# Side-chain changes in a minibinder for a Dabb family protein

The target is a Dabb family protein from the Terrabacteria group.

Target sequence: MLKHIVLFKFKEETSQERIQEARIKAQQLLYLDLIYEGDVYLNSPEANPSNYDLCLNFVFQSMDELNQYQVHPEHMALKESLMEYIDKRACIDYELSAD

Starting binder: MTEEEVRAEIRRWLEQVLDYALKYALEDPEATYDSFIEYMVFPLAFDMMAPPGPEDGEGPGGFTLEELAEMFKEELSEEVVERRMRELAAQ

Modelled complex:
């Protein structure tokens, strides 16, 4: 199995309402059968404000499902909606140990 | 990274995802070459941007988002895309 973790930092002027909308829209990706399991998280309001704002934490059965997800129309639509508000992005893809 | 190494990375990534992107495009009766390029190129180039250092928005090899997008587009000429779409549709 493969873990896909993406962190977003939004531009300073981005409203909390828009960040919440981004979380909700990203959570809708979980309806895709390509994603084995996961969720979307916000940085805690009590945490360091210099941390990233949003975390997508998804598991895929293999790199093949991740490759399909990368270009899936719904995922691409989400990226298009967020790109202008994002200041920083980080990503790691790592293999989960077999059982 | 050198420009050559960046272009090799782009080709390697396209080898992994291009066929899936074309299959999704084949399911869309309104898709055109221009809409496919716009759909694919900037989001993929955006994902190649390293976590920015101090706010320069710099990607691998020091290339900007627009420069990376152009490199993606150069790999996805209309002839390349149309040929591969025909091959996939024939499967």
């Amino acid at each position: 199995m493969l873990k896909h973790i993406v962190l977003f930092k939004f531009k300073e002027e981005t409203s909390q309402e828009r960040i919440q909308e981004a979380r909700i829209k990203a959570q809708q990706l979980l309806y895709l059968d390509l994603i084995y399991e996961g969720d979307v998280y916000l940085n805690s309001p009590e945490a360091n404000p210099s941390n990233y704002d949003l975390c997508l934490n998804f598991v895929f059965q293999s790199m093949d499902e991740l490759n399909q997800y990368q270009v899936h129309p719904e995922h691409m639509a989400l990226k298009e909606s967020l790109m202008e508000y994002i200041d920083k992005r980080a990503c790691i893809d790592y293999e989960l140990s077999a059982d | 990274m050198t420009e050559e190494e960046v272009r090799a990375e782009i080709r390697r990534w396209l080898e992994q995802v291009l066929d899936y992107a074309l299959k999704y495009a084949l399911e869309d009766p309104e898709a055109t070459y221009d809409s496919f390029i716009e759909y694919m190129v900037f989001p993929l180039a955006f994902d190649m941007m390293a976590p920015p250092g101090p706010e320069d928005g710099e990607g691998p090899g020091g290339f900007t988002l627009e420069e990376l997008a152009e490199m993606f587009k150069e790999e996805l000429s209309e002839e390349v895309v149309e040929r591969r779409m025909r091959e996939l549709a024939a499967q």

All structures and binding outcomes here are computed predictions, and none has been checked by experiment.

## 1. Y20H

Y20, in the binder's first helix, hydrogen-bonds to target D64 and rests against N67 and Q68. Replacing it with histidine is predicted to weaken binding. H20 keeps the same interactions, so the contacts alone do not explain the loss, though its smaller ring may cover this patch less well.

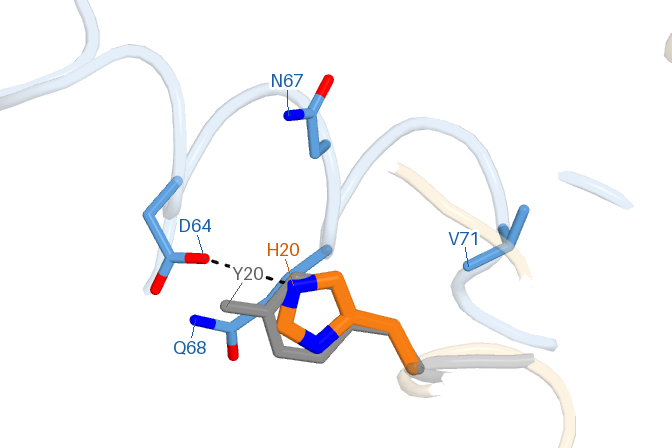
Y20H beside target D64, N67, Q68 and V71, with the old side chain gray, the new one orange and target residues blue. Here and below, any dashes link polar atoms that lie close in one sampled model; only those that persist from model to model count as bonds in the text.

## 2. P51V

Binder loop residue P51 touches target A90. With valine here, computed binding goes up, and P51V joins the baseline. V51 makes no lasting contact with the target, but the binder's second helix gains some: F42 meets target M83, while F46 and D47 lie against target K79. Removing proline's backbone constraint may let that helix settle more closely.

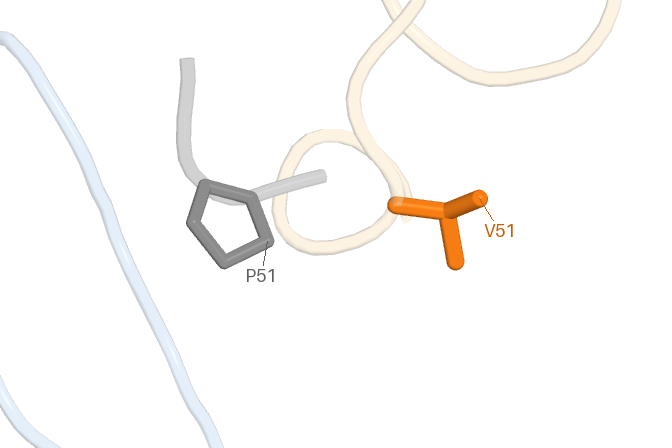
P51V, with the old binder overlaid on the new pose and no target residue near enough to draw.

## 3. F46V

From the second helix, binder F46 reaches target F8, K79, M83, I86 and R89. The valine variant underperforms badly in silico. V46 retains only M83. Valine is still hydrophobic, but it probably lacks the reach to fill a site lined by nonpolar groups and the aliphatic stems of lysine and arginine.

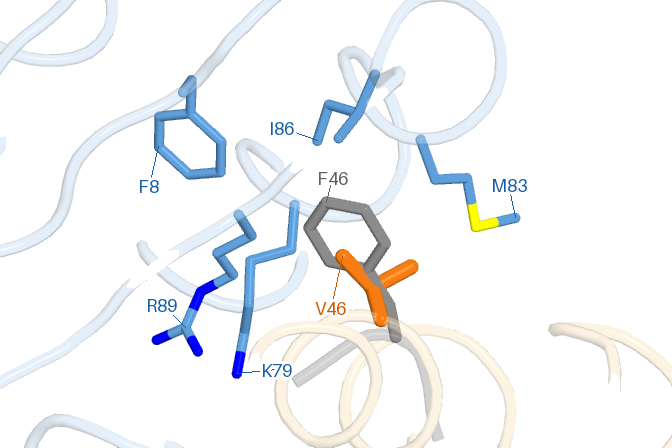
F46V among target F8, K79, M83, I86 and R89.

## 4. Y20L

Leucine now replaces binder Y20, the partner of target D64, N67 and Q68. Predicted affinity falls. L20 still lies against N67 and Q68 but cannot hydrogen-bond to D64. Since histidine keeps that bond and also falls short, this position seems to favor tyrosine's combination of a large ring and a polar tip.

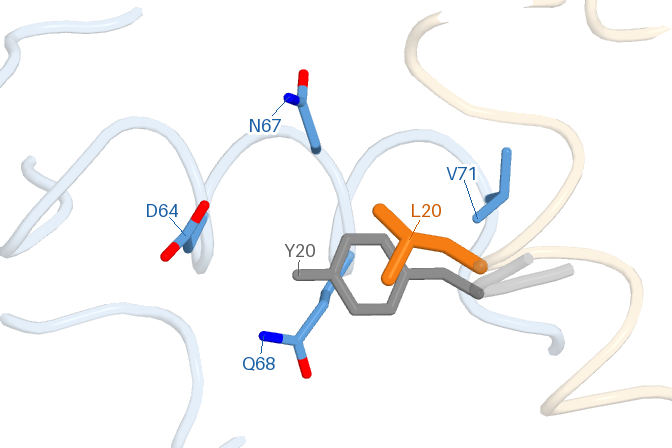
Y20L near target D64, N67, Q68 and V71.

## 5. P43N

Binder P43 sits in the second helix against target M76 and K79. Mutation to asparagine is computed to be highly unfavorable. N43 touches the same residues, but nearby contacts rearrange: binder Y39 leaves target P73 and moves its hydrogen bond from the backbone of V71 to that of A77, and binder F42 loses target M83. Proline may shape the helix to suit this surface.

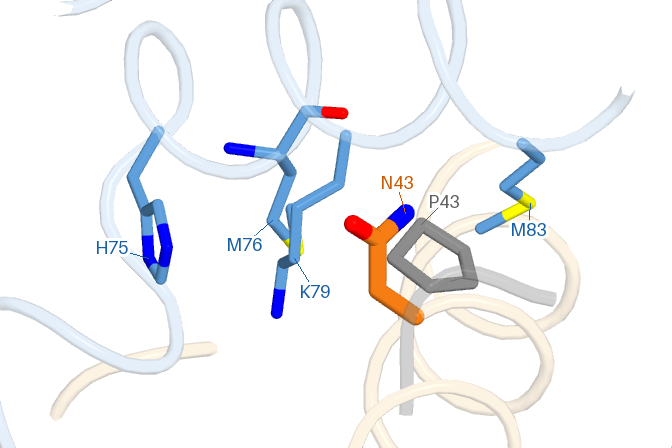
P43N with target H75, M76, K79 and M83.

## 6. D47W

D47, in the binder's second helix, forms salt bridges with target K79 and R89, plus a hydrogen bond to R89 involving the backbone. With tryptophan in its place, computed binding drops sharply. W47 keeps that hydrogen bond and reaches target F8, but the salt bridges vanish and binder F46 loses F8 and K79. Added bulk apparently cannot replace charge pairing and may crowd the neighboring ring.

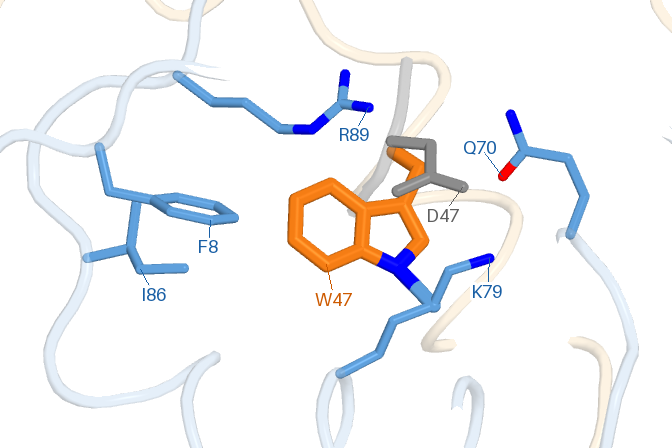
D47W among target F8, Q70, K79, I86 and R89.

## 7. L65Y

L65, in the binder's third helix, only grazes target M83. Tyrosine here is predicted to weaken binding severely. The variant has no reliably predicted placement on the target, so its contacts cannot be interpreted. The larger ring might disturb how the binder's own helices fit together.

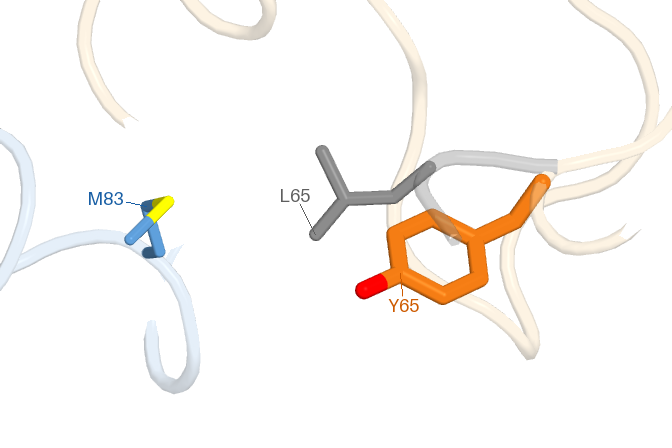
L65Y near target M83, with the variant overlaid on the earlier design's pose.

## 8. D47Q

Glutamine replaces binder D47, the charged partner of target K79 and R89. This variant falls far below the baseline in silico. Q47 hydrogen-bonds to target Q70 and K79 and still touches R89, but forms no salt bridge, and binder F46 loses K79 and R89. A neutral amide seems a poor substitute for a carboxylate between these positive groups.

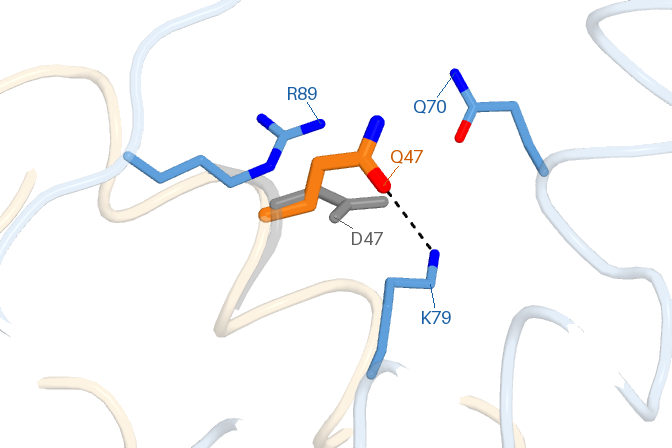
D47Q with target Q70, K79 and R89.

## 9. P54F

Binder P54 lies in the loop and has no persistent contact with the target. The phenylalanine variant outperforms the baseline in silico, so P54F is carried forward alongside P51V. F54 has no lasting target contact either. However, binder A50 trades simple contact with target R89 for a backbone-to-backbone hydrogen bond, binder P43 gains target M83, and binder Y20 fits against target D64. The benefit is probably indirect, through a change in loop shape.

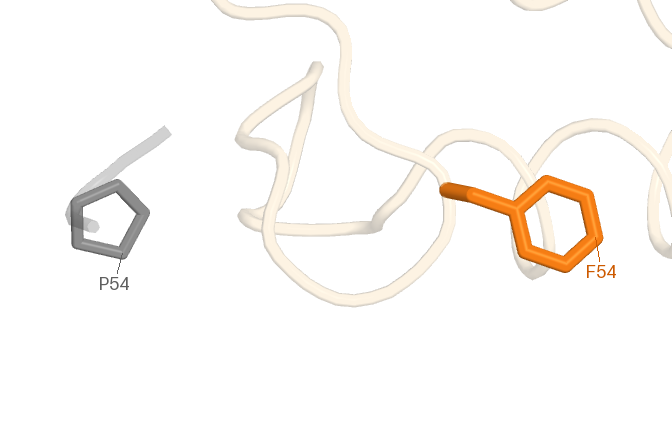
P54F, with the old binder overlaid on the new pose and no target residue within drawing range.

## 10. D47E

This mutation lengthens binder D47, which pairs with target K79 and R89, while preserving its charge. Predicted affinity falls steeply. E47 keeps the salt bridge to K79 but loses both the salt bridge and the hydrogen bond to R89. Charge alone is apparently insufficient: aspartate's shorter chain seems to place the carboxylate where it can engage both partners.

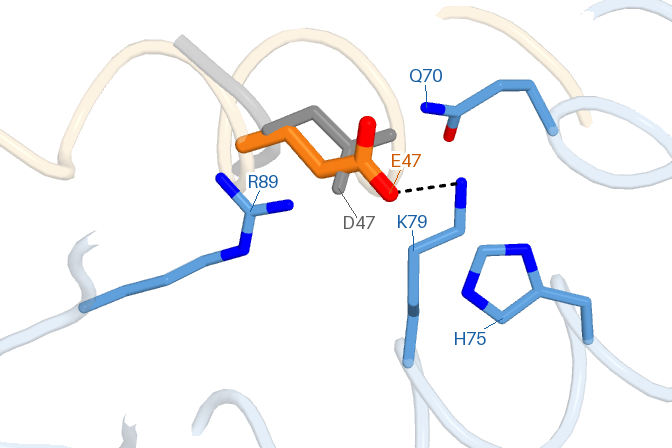
D47E beside target Q70, H75, K79 and R89.

## 11. A21V

Binder A21, in the first helix, rests on target V71. Valine at this position is computed to be strongly unfavorable. V21 still touches V71, while binder M40 gains target M76 and binder P43 loses target M83. These changes do not clearly explain so large an effect. The branched side chain may be too bulky for this spot, and it also suits a helix less well than alanine.

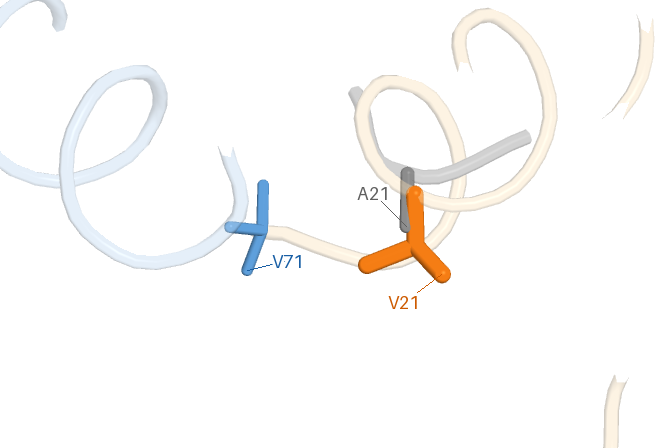
A21V against target V71.

## 12. Y39F

In the current baseline, Y39 of the binder's second helix lies against target P73 and M76. Removing its hydroxyl leaves computed binding about the same, and the baseline keeps tyrosine. F39 holds the same contacts, suggesting that the ring does the work on this nonpolar patch.

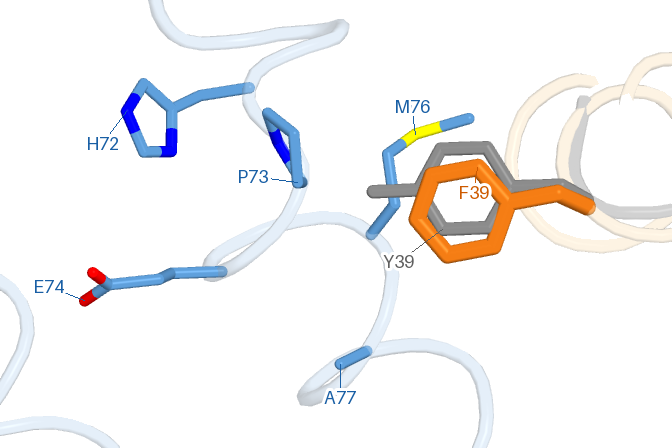
Y39F with target H72, P73, E74, M76 and A77.

## 13. D47P

Proline takes the place of binder D47, which bridges target K79 and R89. Computed binding goes down by a wide margin. The binder shifts on the target, and P47 touches only target Q70. Binder A21 loses target V71, and binder Y39 loses target M76. Proline may distort the helix, and like every other replacement here, it gives up the salt bridge to R89.

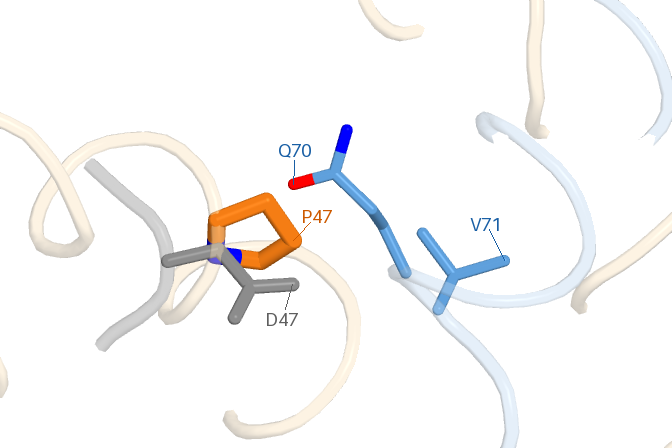
D47P near target Q70 and V71, with the old binder overlaid on the new pose.

## 14. Q16Y

Binder Q16, in the first helix, just brushes target N67. Tyrosine here is predicted to weaken binding greatly. Y16 makes no better contact with N67, and distant interactions disappear, including the backbone bond between binder A50 and target R89. The local contacts offer no clear reason.

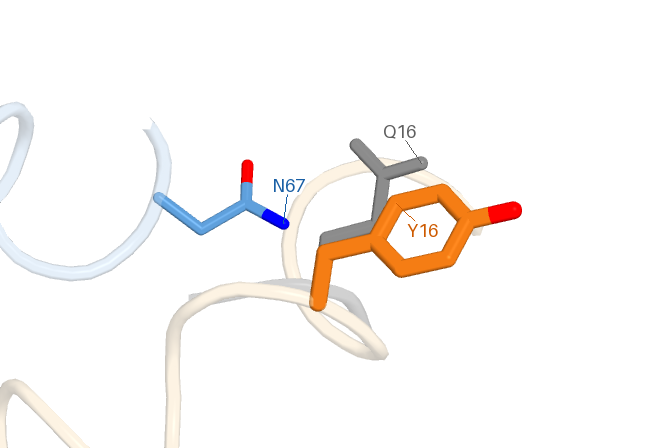
Q16Y beside target N67.

## 15. V17A

V17, also in the binder's first helix, fits against target N67 and V71. Trimming it to alanine makes predicted affinity fall sharply. A17 hardly reaches either residue. Farther away, binder P43, A50 and P52 lose their interactions with target M83, R89 and I86, respectively. Losing nonpolar surface here may loosen the fit across the interface.

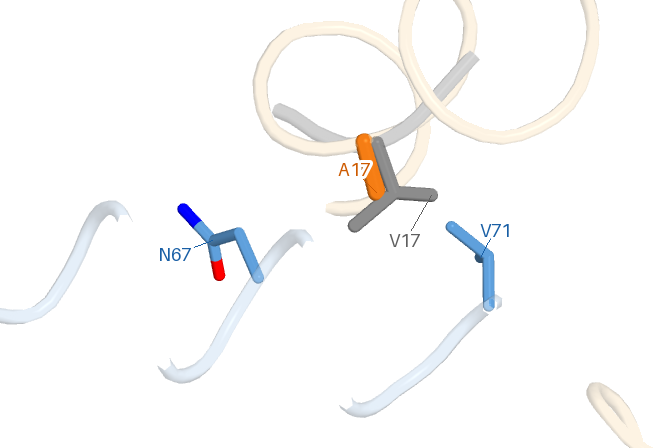
V17A with target N67 and V71.

## 16. F46H

Histidine replaces binder F46, the ring that contacts target F8, K79, M83, I86 and R89. The variant heavily underperforms in silico. H46 holds M83 and I86 but loses the others, and binder F42 slips off M83. Together with the valine result, this suggests that the site needs a side chain that is both large and hydrophobic.

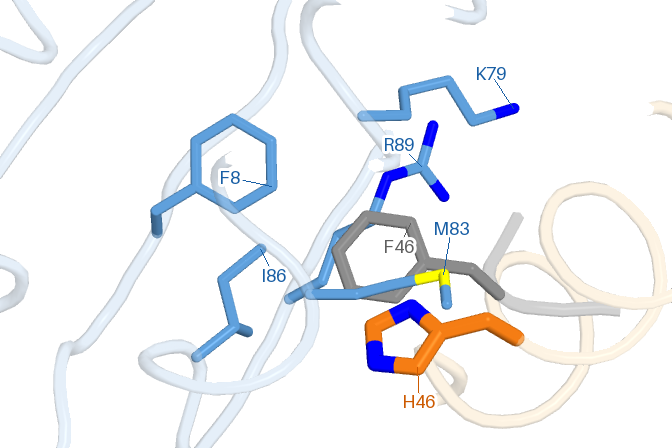
F46H among target F8, K79, M83, I86 and R89.

## 17. V17T

Threonine swaps a methyl group for a hydroxyl on binder V17, which meets target N67 and V71. The mutation is computed to be very unfavorable. T17 preserves those contacts, yet binder P43, A50 and P52 lose the same interactions as in V17A. Both results suggest that valine's nonpolar bulk matters, and that shape alone is not enough.

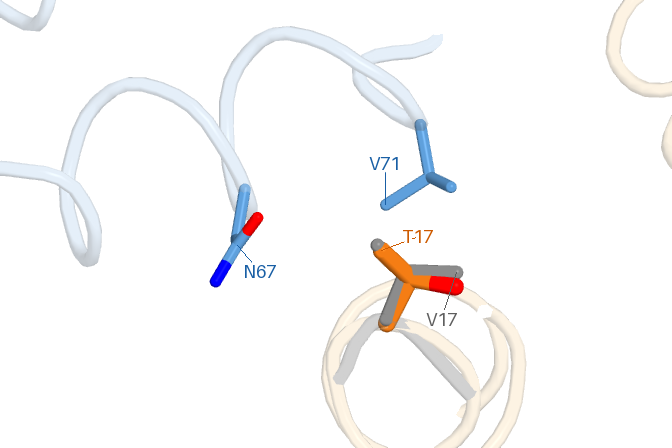
V17T against target N67 and V71.

## What this target wants from a binder

The best design carries P51V and P54F. It far outperforms the starting binder in silico, and its interface is predicted with confidence.

Final binder: MTEEEVRAEIRRWLEQVLDYALKYALEDPEATYDSFIEYMVFPLAFDMMAVPGFEDGEGPGGFTLEELAEMFKEELSEEVVERRMRELAAQ

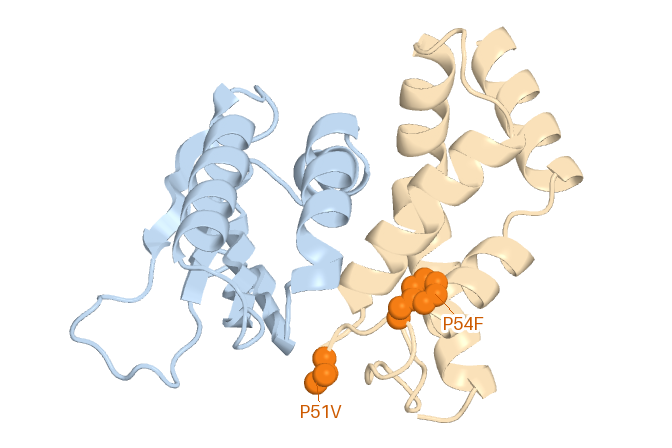
The final complex, with the target pale blue, the binder pale orange and side chains that differ from the start shown as orange spheres.

On the binder's first helix, the predictions favor nonpolar valine at 17 and small alanine at 21, both against target V71, with tyrosine at 20 hydrogen-bonding to target D64. Binder Y24 also covers target V71, H72 and P73, though it is untested.

On the second helix, they favor phenylalanine at 46 for the site around target F8, M83 and I86, and aspartate at 47 to pair with target K79 and R89. Proline is preferred over asparagine at 43, while either tyrosine or phenylalanine serves at 39, against target P73 and M76.

In the binder's loop, valine at 51 and phenylalanine at 54 are favored over proline, apparently because they help other residues meet the target. The changes to avoid, according to the predictions, are smaller or more polar side chains at 17 and 46, smaller ones at 20, extra bulk at 21, tyrosine at the marginal positions 16 and 65, and changes to the charge or length of D47.